User: How does a binder cover exposed hydrophobic side chains when charged and polar groups lie right beside them? That is the problem at this site on the AP complex subunit sigma from Mucorales.

Target sequence: MIHFVLIVNRRCQTRFSRYYNDNEITKQKSGFELEIARKTVIRKPGQCLFFKHGKYTIVYRIYASLYFVVGCDEQENEFGILESIQAWVEAMDCYFEKVTELDLVFNLEKVHMIMDEIVLKGSLAETNQERVLAPIYALTDA

Starting minibinder, 65 residues: GPREKIAILRAFLRDYREEYGELMYRVENSDDPDERAEARRRAGEVEALMARARRMIRRFRRLLA

This is the structural model for those sequences.
């Protein structure tokens, strides 16, 4: 199961967060996110793209100086999660015509819509870019 | 509204200007060639972000005119 998804910048500021089963972390989300962000942003190029944080496996990718971070349990395959992060990045890049931090701040609703097409209730639902973006374009053009 | 969005963009511009200054200091003063190269790359990204933020401010200011 995917437990949470984060996007953070190099200064460990959270630009996006989504929790799918978070009863244990509901009281201090900002402290939890900061711990994960600090551990993630210090990692060097060439290091393994996943690591343990408490009971979670943290899987991340770097794109556009942003850190795309997924927290999952041991039921998930880390390489499958990496592919899903790539699909998410590609969908956002297509929609925003090269996504930046400013897009996350000023169009956060669209970022949530794209994520909700890819991940449903903590499970991977869709990774096809055209199928991910079709509902978002339909709502924007209506 | 457009006034609130302009205020947010001005805060981003202040932060980006500070980051750009820090990066250019590293470009000029770091003894590590890898650190200098990364600072140059990030400085280019920050310049592009500042330019985009300024364009967004101009767009929102027209909505207030």

Model: It has to combine nonpolar packing with suitable polar partners. The binder's first helix sets Lys5, Ile8 and Leu9 against target Phe106, rests Phe12 on target Arg15, Glu101, Leu102 and Val105, and offers Tyr16 for a hydrogen bond to target Glu101. Its second helix runs from target Arg10 and Ser65, past Thr100, Leu102 and Asp103, back to Phe106. All structures and binding effects described here are predicted, not measured. Each step is compared with the incumbent, the best design so far.

User: What happens with Lys5 to Val, in the binder's first helix?

Model: It is predicted to diminish binding greatly. Lys5 lies against target Phe106, whereas the valine variant cannot be placed reliably on the target. Lysine has a long hydrocarbon stem below its charge, and valine may be too short to replace it. The starting design stays.

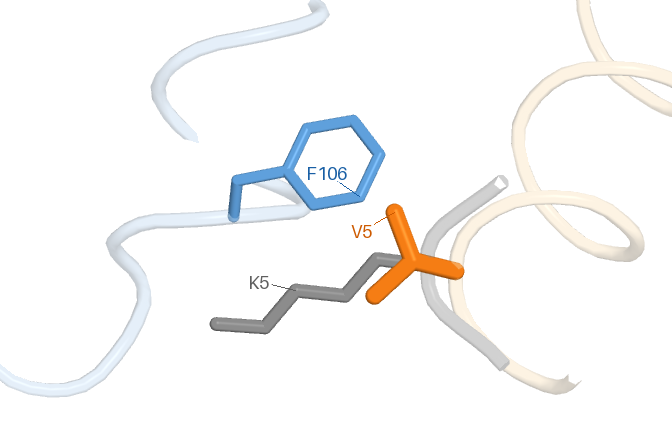
Binder Lys5 to Val beside target Phe106, with the old side chain gray, the new one orange and the target blue. Here and below, any dashes link polar atoms that lie close in one sampled model; the text follows the consensus of the predictions, so the two can differ.

User: And Leu9 to Pro, one turn along?

Model: The modelled interface deteriorates severely. Leu9 also meets target Phe106, and with proline no dependable bound arrangement emerges. Proline lacks the backbone NH that a helix uses for hydrogen bonding, so it probably distorts the helix as well as removing leucine's packing. Leucine is retained.

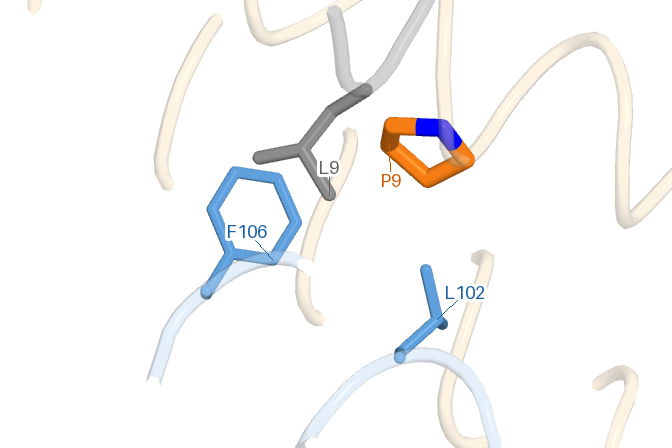
Binder Leu9 to Pro, with target Leu102 and Phe106.

User: How does Ile8 to Tyr fare next door?

Model: It scores below the incumbent and is dropped. Ile8 presses against target Phe106, while the tyrosine variant's position on the target is uncertain. A larger ring with a polar tip may fit poorly where a compact aliphatic group sits.

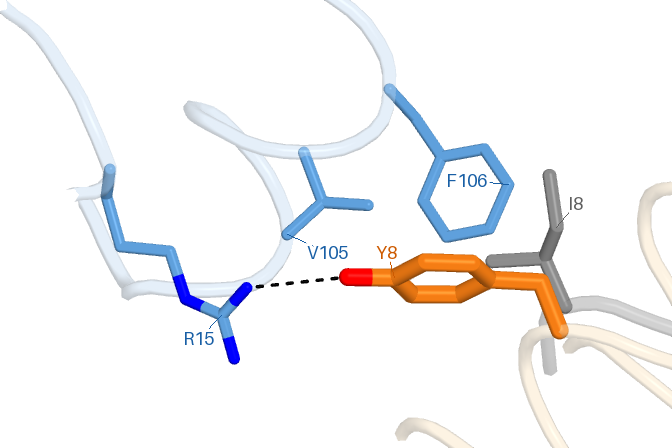
Binder Ile8 to Tyr, with target Arg15, Val105 and Phe106.

User: What about Glu19 to Ala, farther down that helix?

Model: Predicted binding is essentially unchanged. Both glutamate and alanine only graze target Arg11. Elsewhere, binder Tyr16 gains packing against target Glu101 and binder Glu18 forms a salt bridge with target Arg11, but these bring no net advantage, so the incumbent stands.

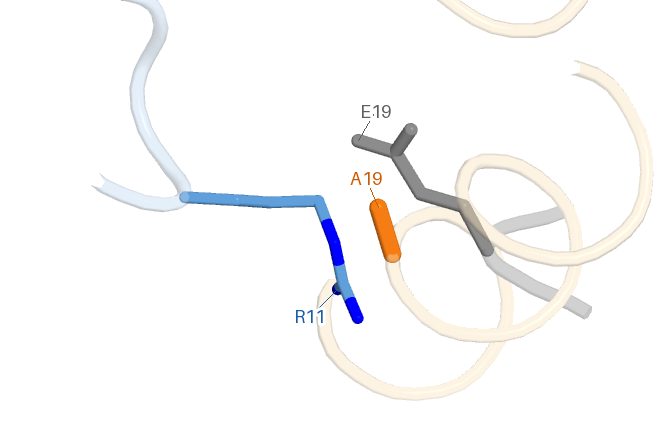
Binder Glu19 to Ala, with target Arg11.

User: Suppose the binder's own Arg10 reverses charge, as Arg10 to Glu?

Model: The variant scores about level with the incumbent and is not kept. Neither side chain at this first-helix position has a lasting contact with the target, which probably explains the indifference to charge.

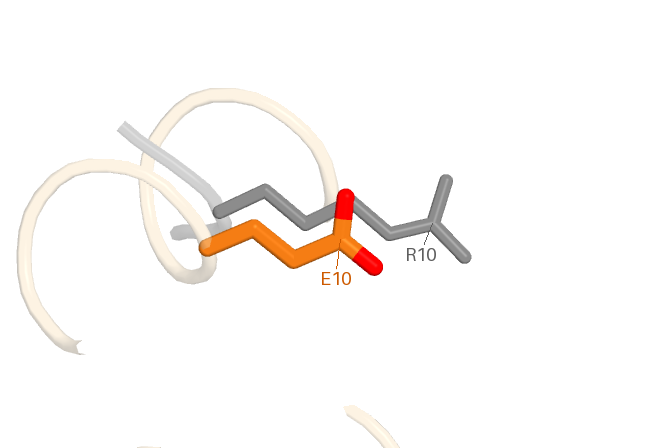
Binder Arg10 to Glu, with no target residue near enough to draw.

User: In the second helix, what does Met56 to Ile do?

Model: This substitution is predicted to diminish binding sharply. Met56 reaches target Phe106, but isoleucine leaves the complex without a trustworthy model. Both are hydrophobic, so shape is the likelier cause: methionine is long and flexible, while isoleucine branches next to the backbone. Methionine stays.

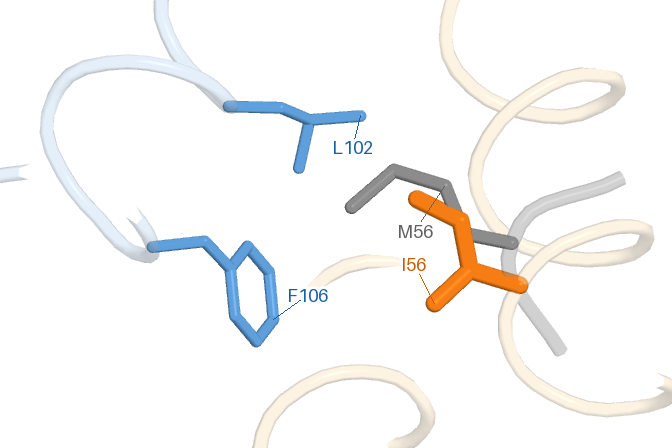
Binder Met56 to Ile, with target Leu102 and Phe106.

User: And Arg54 to Lys, on the same helix?

Model: The modelled interface holds about steady. Neither residue engages the target consistently. A salt bridge between binder Glu38 and target Arg10 disappears at no evident cost, suggesting that it contributes little. The starting design remains the incumbent.

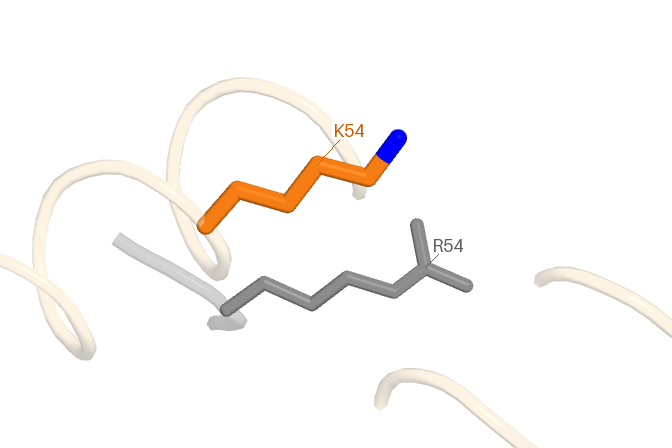
Binder Arg54 to Lys, with no target residue within drawing range.

User: What comes of Ala48 to Tyr, also in the second helix?

Model: It is predicted to boost binding greatly. Alanine makes no sustained contact, whereas tyrosine lies against Lys98 and Thr100 in a target loop. Binder Tyr16 also gains packing with target Leu102. The ring plausibly spans a gap that a methyl group cannot, covering the nonpolar parts of those loop residues. The Tyr48 design becomes the incumbent.

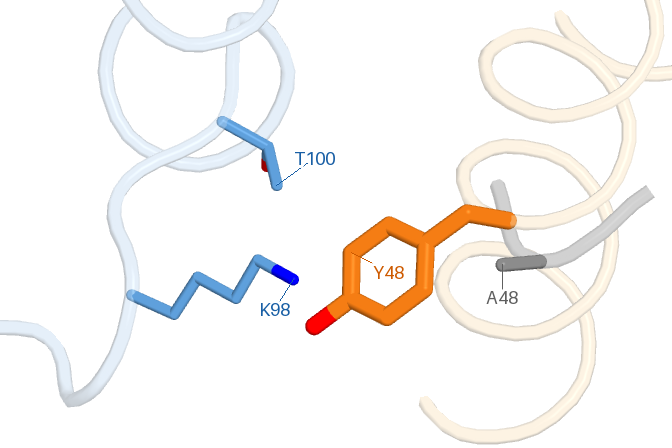
Binder Ala48 to Tyr, with target Lys98 and Thr100.

User: On that design, what is the effect of Leu9 to Ile?

Model: It scores far below the incumbent, so leucine stays. Ile9 still touches target Phe106, but other contacts shift. Binder Tyr16 and Arg52 lose their packing with target Leu102, and binder Tyr48 loses target Thr100. New packing of binder Phe12 with target Glu101 and binder Arg52 with target Thr100 does not compensate. Moving the branch toward the backbone may alter how both helices sit.

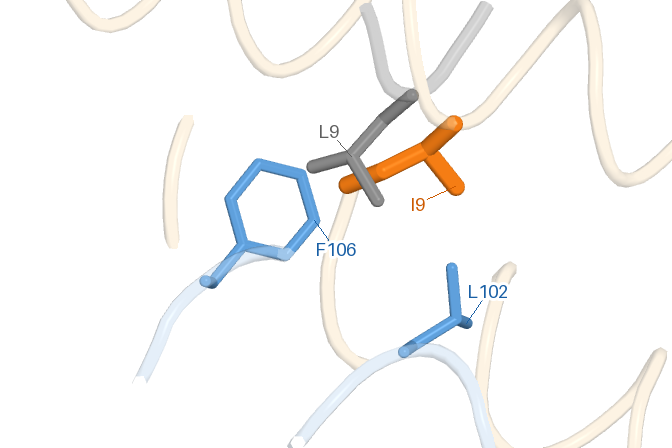
Binder Leu9 to Ile, with target Leu102 and Phe106.

User: How about Tyr16 to Glu, in the first helix?

Model: The modelled interface deteriorates badly. Tyr16 hydrogen-bonds to target Glu101 and leans on target Leu102, and the glutamate variant has no reliable placement. The substitution removes the ring and would bring a negative charge near Glu101. Either could be responsible, and tyrosine is kept.

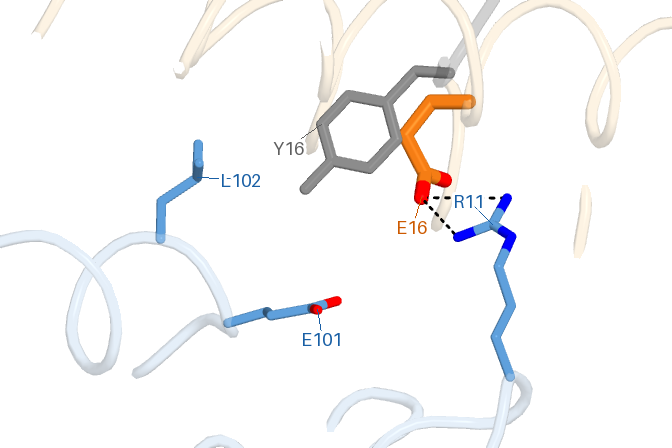
Binder Tyr16 to Glu, with target Arg11, Glu101 and Leu102.

User: What does Arg42 to Gln do in the second helix?

Model: The modelled interface improves. In the incumbent, binder Arg42 rests against target Arg10, putting positive charges close together. Glutamine keeps the packing without the charge, so relief of repulsion is the likely reason. Gln42 is carried forward with Tyr48.

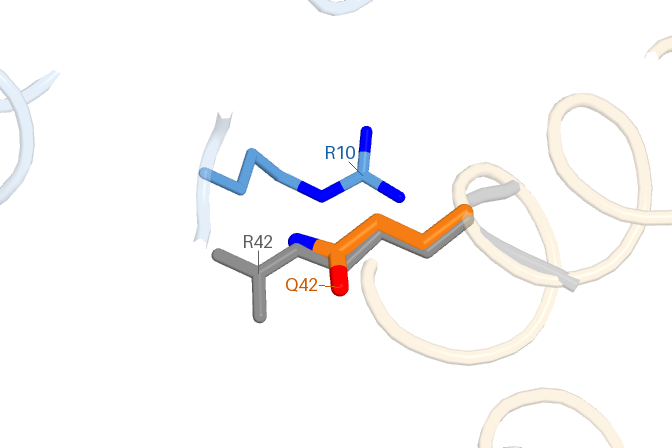
Binder Arg42 to Gln, with target Arg10.

User: And Glu18 to Asp, back in the first helix?

Model: This step leaves predicted binding much the same. The side chain shortens but keeps its charge, and in this design neither version holds a steady contact with the target. Glu18 remains.

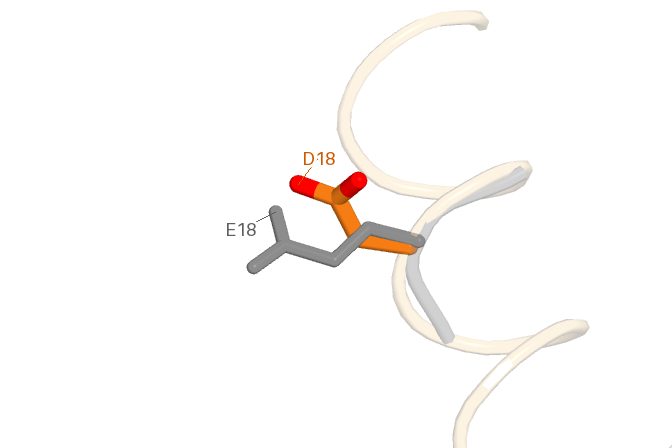
Binder Glu18 to Asp, with no target residue close enough to show.

User: What follows from Arg52 to Gln, in the second helix?

Model: It scores above the incumbent. Here Arg52 hydrogen-bonds to the backbone of target Lys98, touches target Leu102 and forms a salt bridge with target Asp103. Gln52 instead hydrogen-bonds to target Thr100 and Asp103 while packing against Thr100 and Leu102. The shorter, neutral amide seems to fit this mixed surface well enough to outweigh the lost salt bridge. Gln52 joins the incumbent.

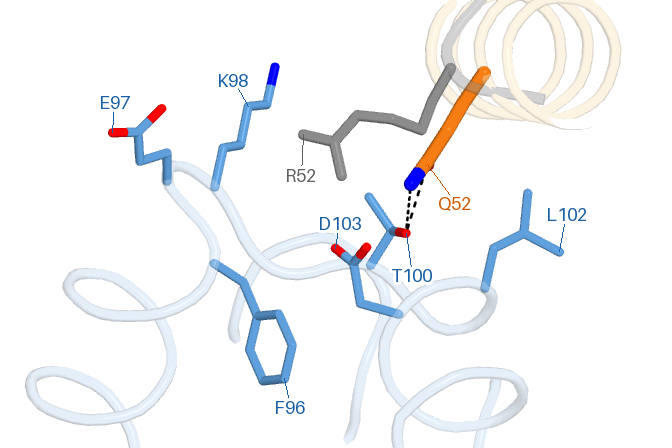
Binder Arg52 to Gln, with target residues including Lys98, Thr100, Leu102 and Asp103.

User: With both glutamines present, how does Leu9 to Ile fare?

Model: Again it is predicted to diminish binding greatly. Ile9 keeps the contact with target Phe106, and binder Phe12 gains target Glu101. However, binder Tyr16 and Leu49 come away from target Leu102, and binder Gln52 loses its hydrogen bond to target Asp103. A large penalty in both backgrounds suggests that leucine's shape helps seat the wider interface. Leu9 stays.

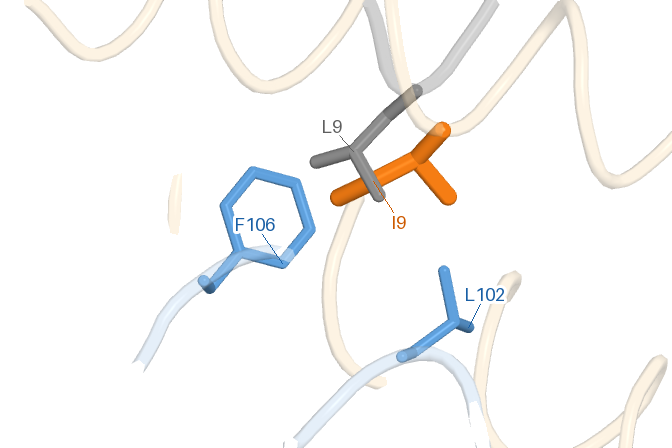
Binder Leu9 to Ile, shown with target Leu102 and Phe106.

User: What about Lys5 to Phe, in the first helix?

Model: The variant scores below the incumbent and is set aside. Phenylalanine lies against target Phe106 just as lysine does, so the contacts do not explain the difference. Taken with the valine result, it may mean that a long, flexible chain with a charged tip suits this position better than a purely hydrophobic one.

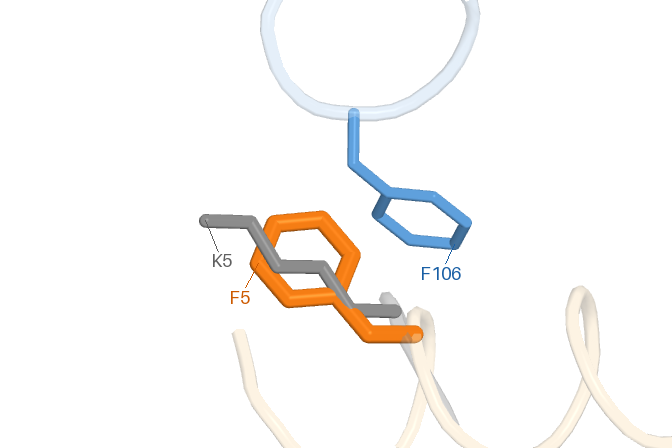
Binder Lys5 to Phe, with target Phe106.

User: And Gln52 to Leu, in the second helix?

Model: The modelled interface deteriorates. Leucine preserves packing with target Thr100 and Leu102 but cannot make glutamine's hydrogen bonds to Thr100 and Asp103. Binder Leu9 gains target Leu102 and binder Phe12 gains target Glu101, while binder Tyr16 and Leu49 lose Leu102 and binder Tyr48 loses Thr100. The missing polar partner and the shifted packing probably both matter. Glutamine is retained.

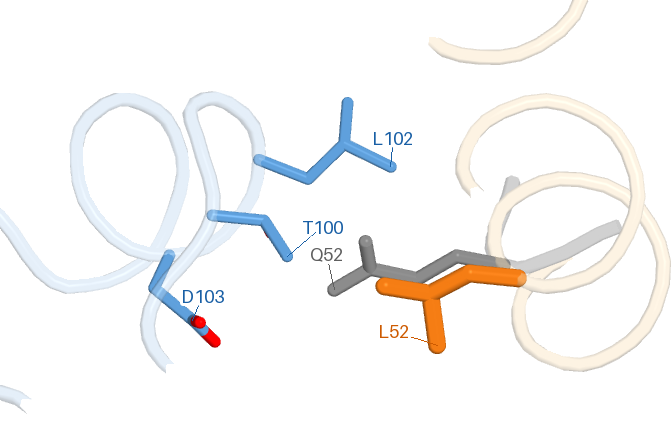
Binder Gln52 to Leu, with target Thr100, Leu102 and Asp103.

User: Which design is best overall?

Model: The one combining Ala48 to Tyr, Arg42 to Gln and Arg52 to Gln. It scores far above the starting design, and its interface is modelled with confidence.

Its sequence is: GPREKIAILRAFLRDYREEYGELMYRVENSDDPDERAEARRQAGEVEYLMAQARRMIRRFRRLLA

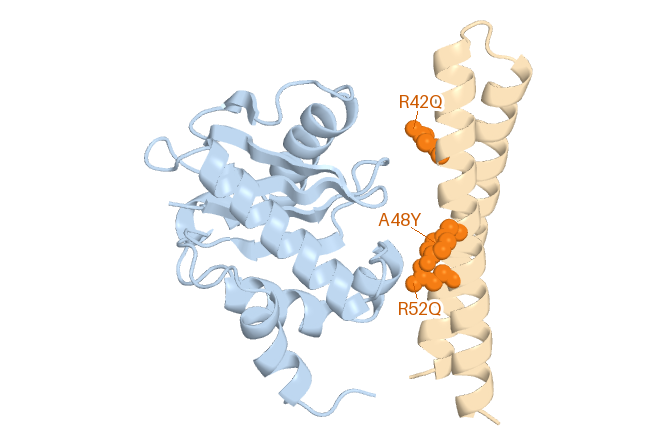
The whole final complex, with the target pale blue, the binder pale orange and the side chains that differ from the start as orange spheres.

User: What does this target want from a binder?

Model: The predictions favor surrounding target Phe106 with binder Lys5, Ile8, Leu9 and Met56. Shape appears to count as well as hydrophobicity: long, flexible chains at 5 and 56, a compact aliphatic one at 8, and leucine at 9. They also favor Tyr16, whose ring and hydroxyl suit target Leu102 and Glu101. Binder Phe12 and Leu49 help cover Leu102, and binder Glu45 pairs with target Arg10 and Ser65, though no substitution tests these positions.

Along the second helix, the predictions prefer tyrosine at 48 to reach target Lys98 and Thr100, a neutral amide at 42 beside target Arg10, and an amide at 52 that both packs and hydrogen-bonds around target Thr100 and Asp103. The substitutions at binder positions 10, 18, 19 and 54 make little computed difference.

They disfavor valine or phenylalanine at binder position 5, tyrosine at 8, proline or isoleucine at 9, glutamate at 16 and isoleucine at 56. At 42 they argue against a positive charge facing the target's arginine, and at 52 against giving up hydrogen bonds for a purely hydrophobic side chain.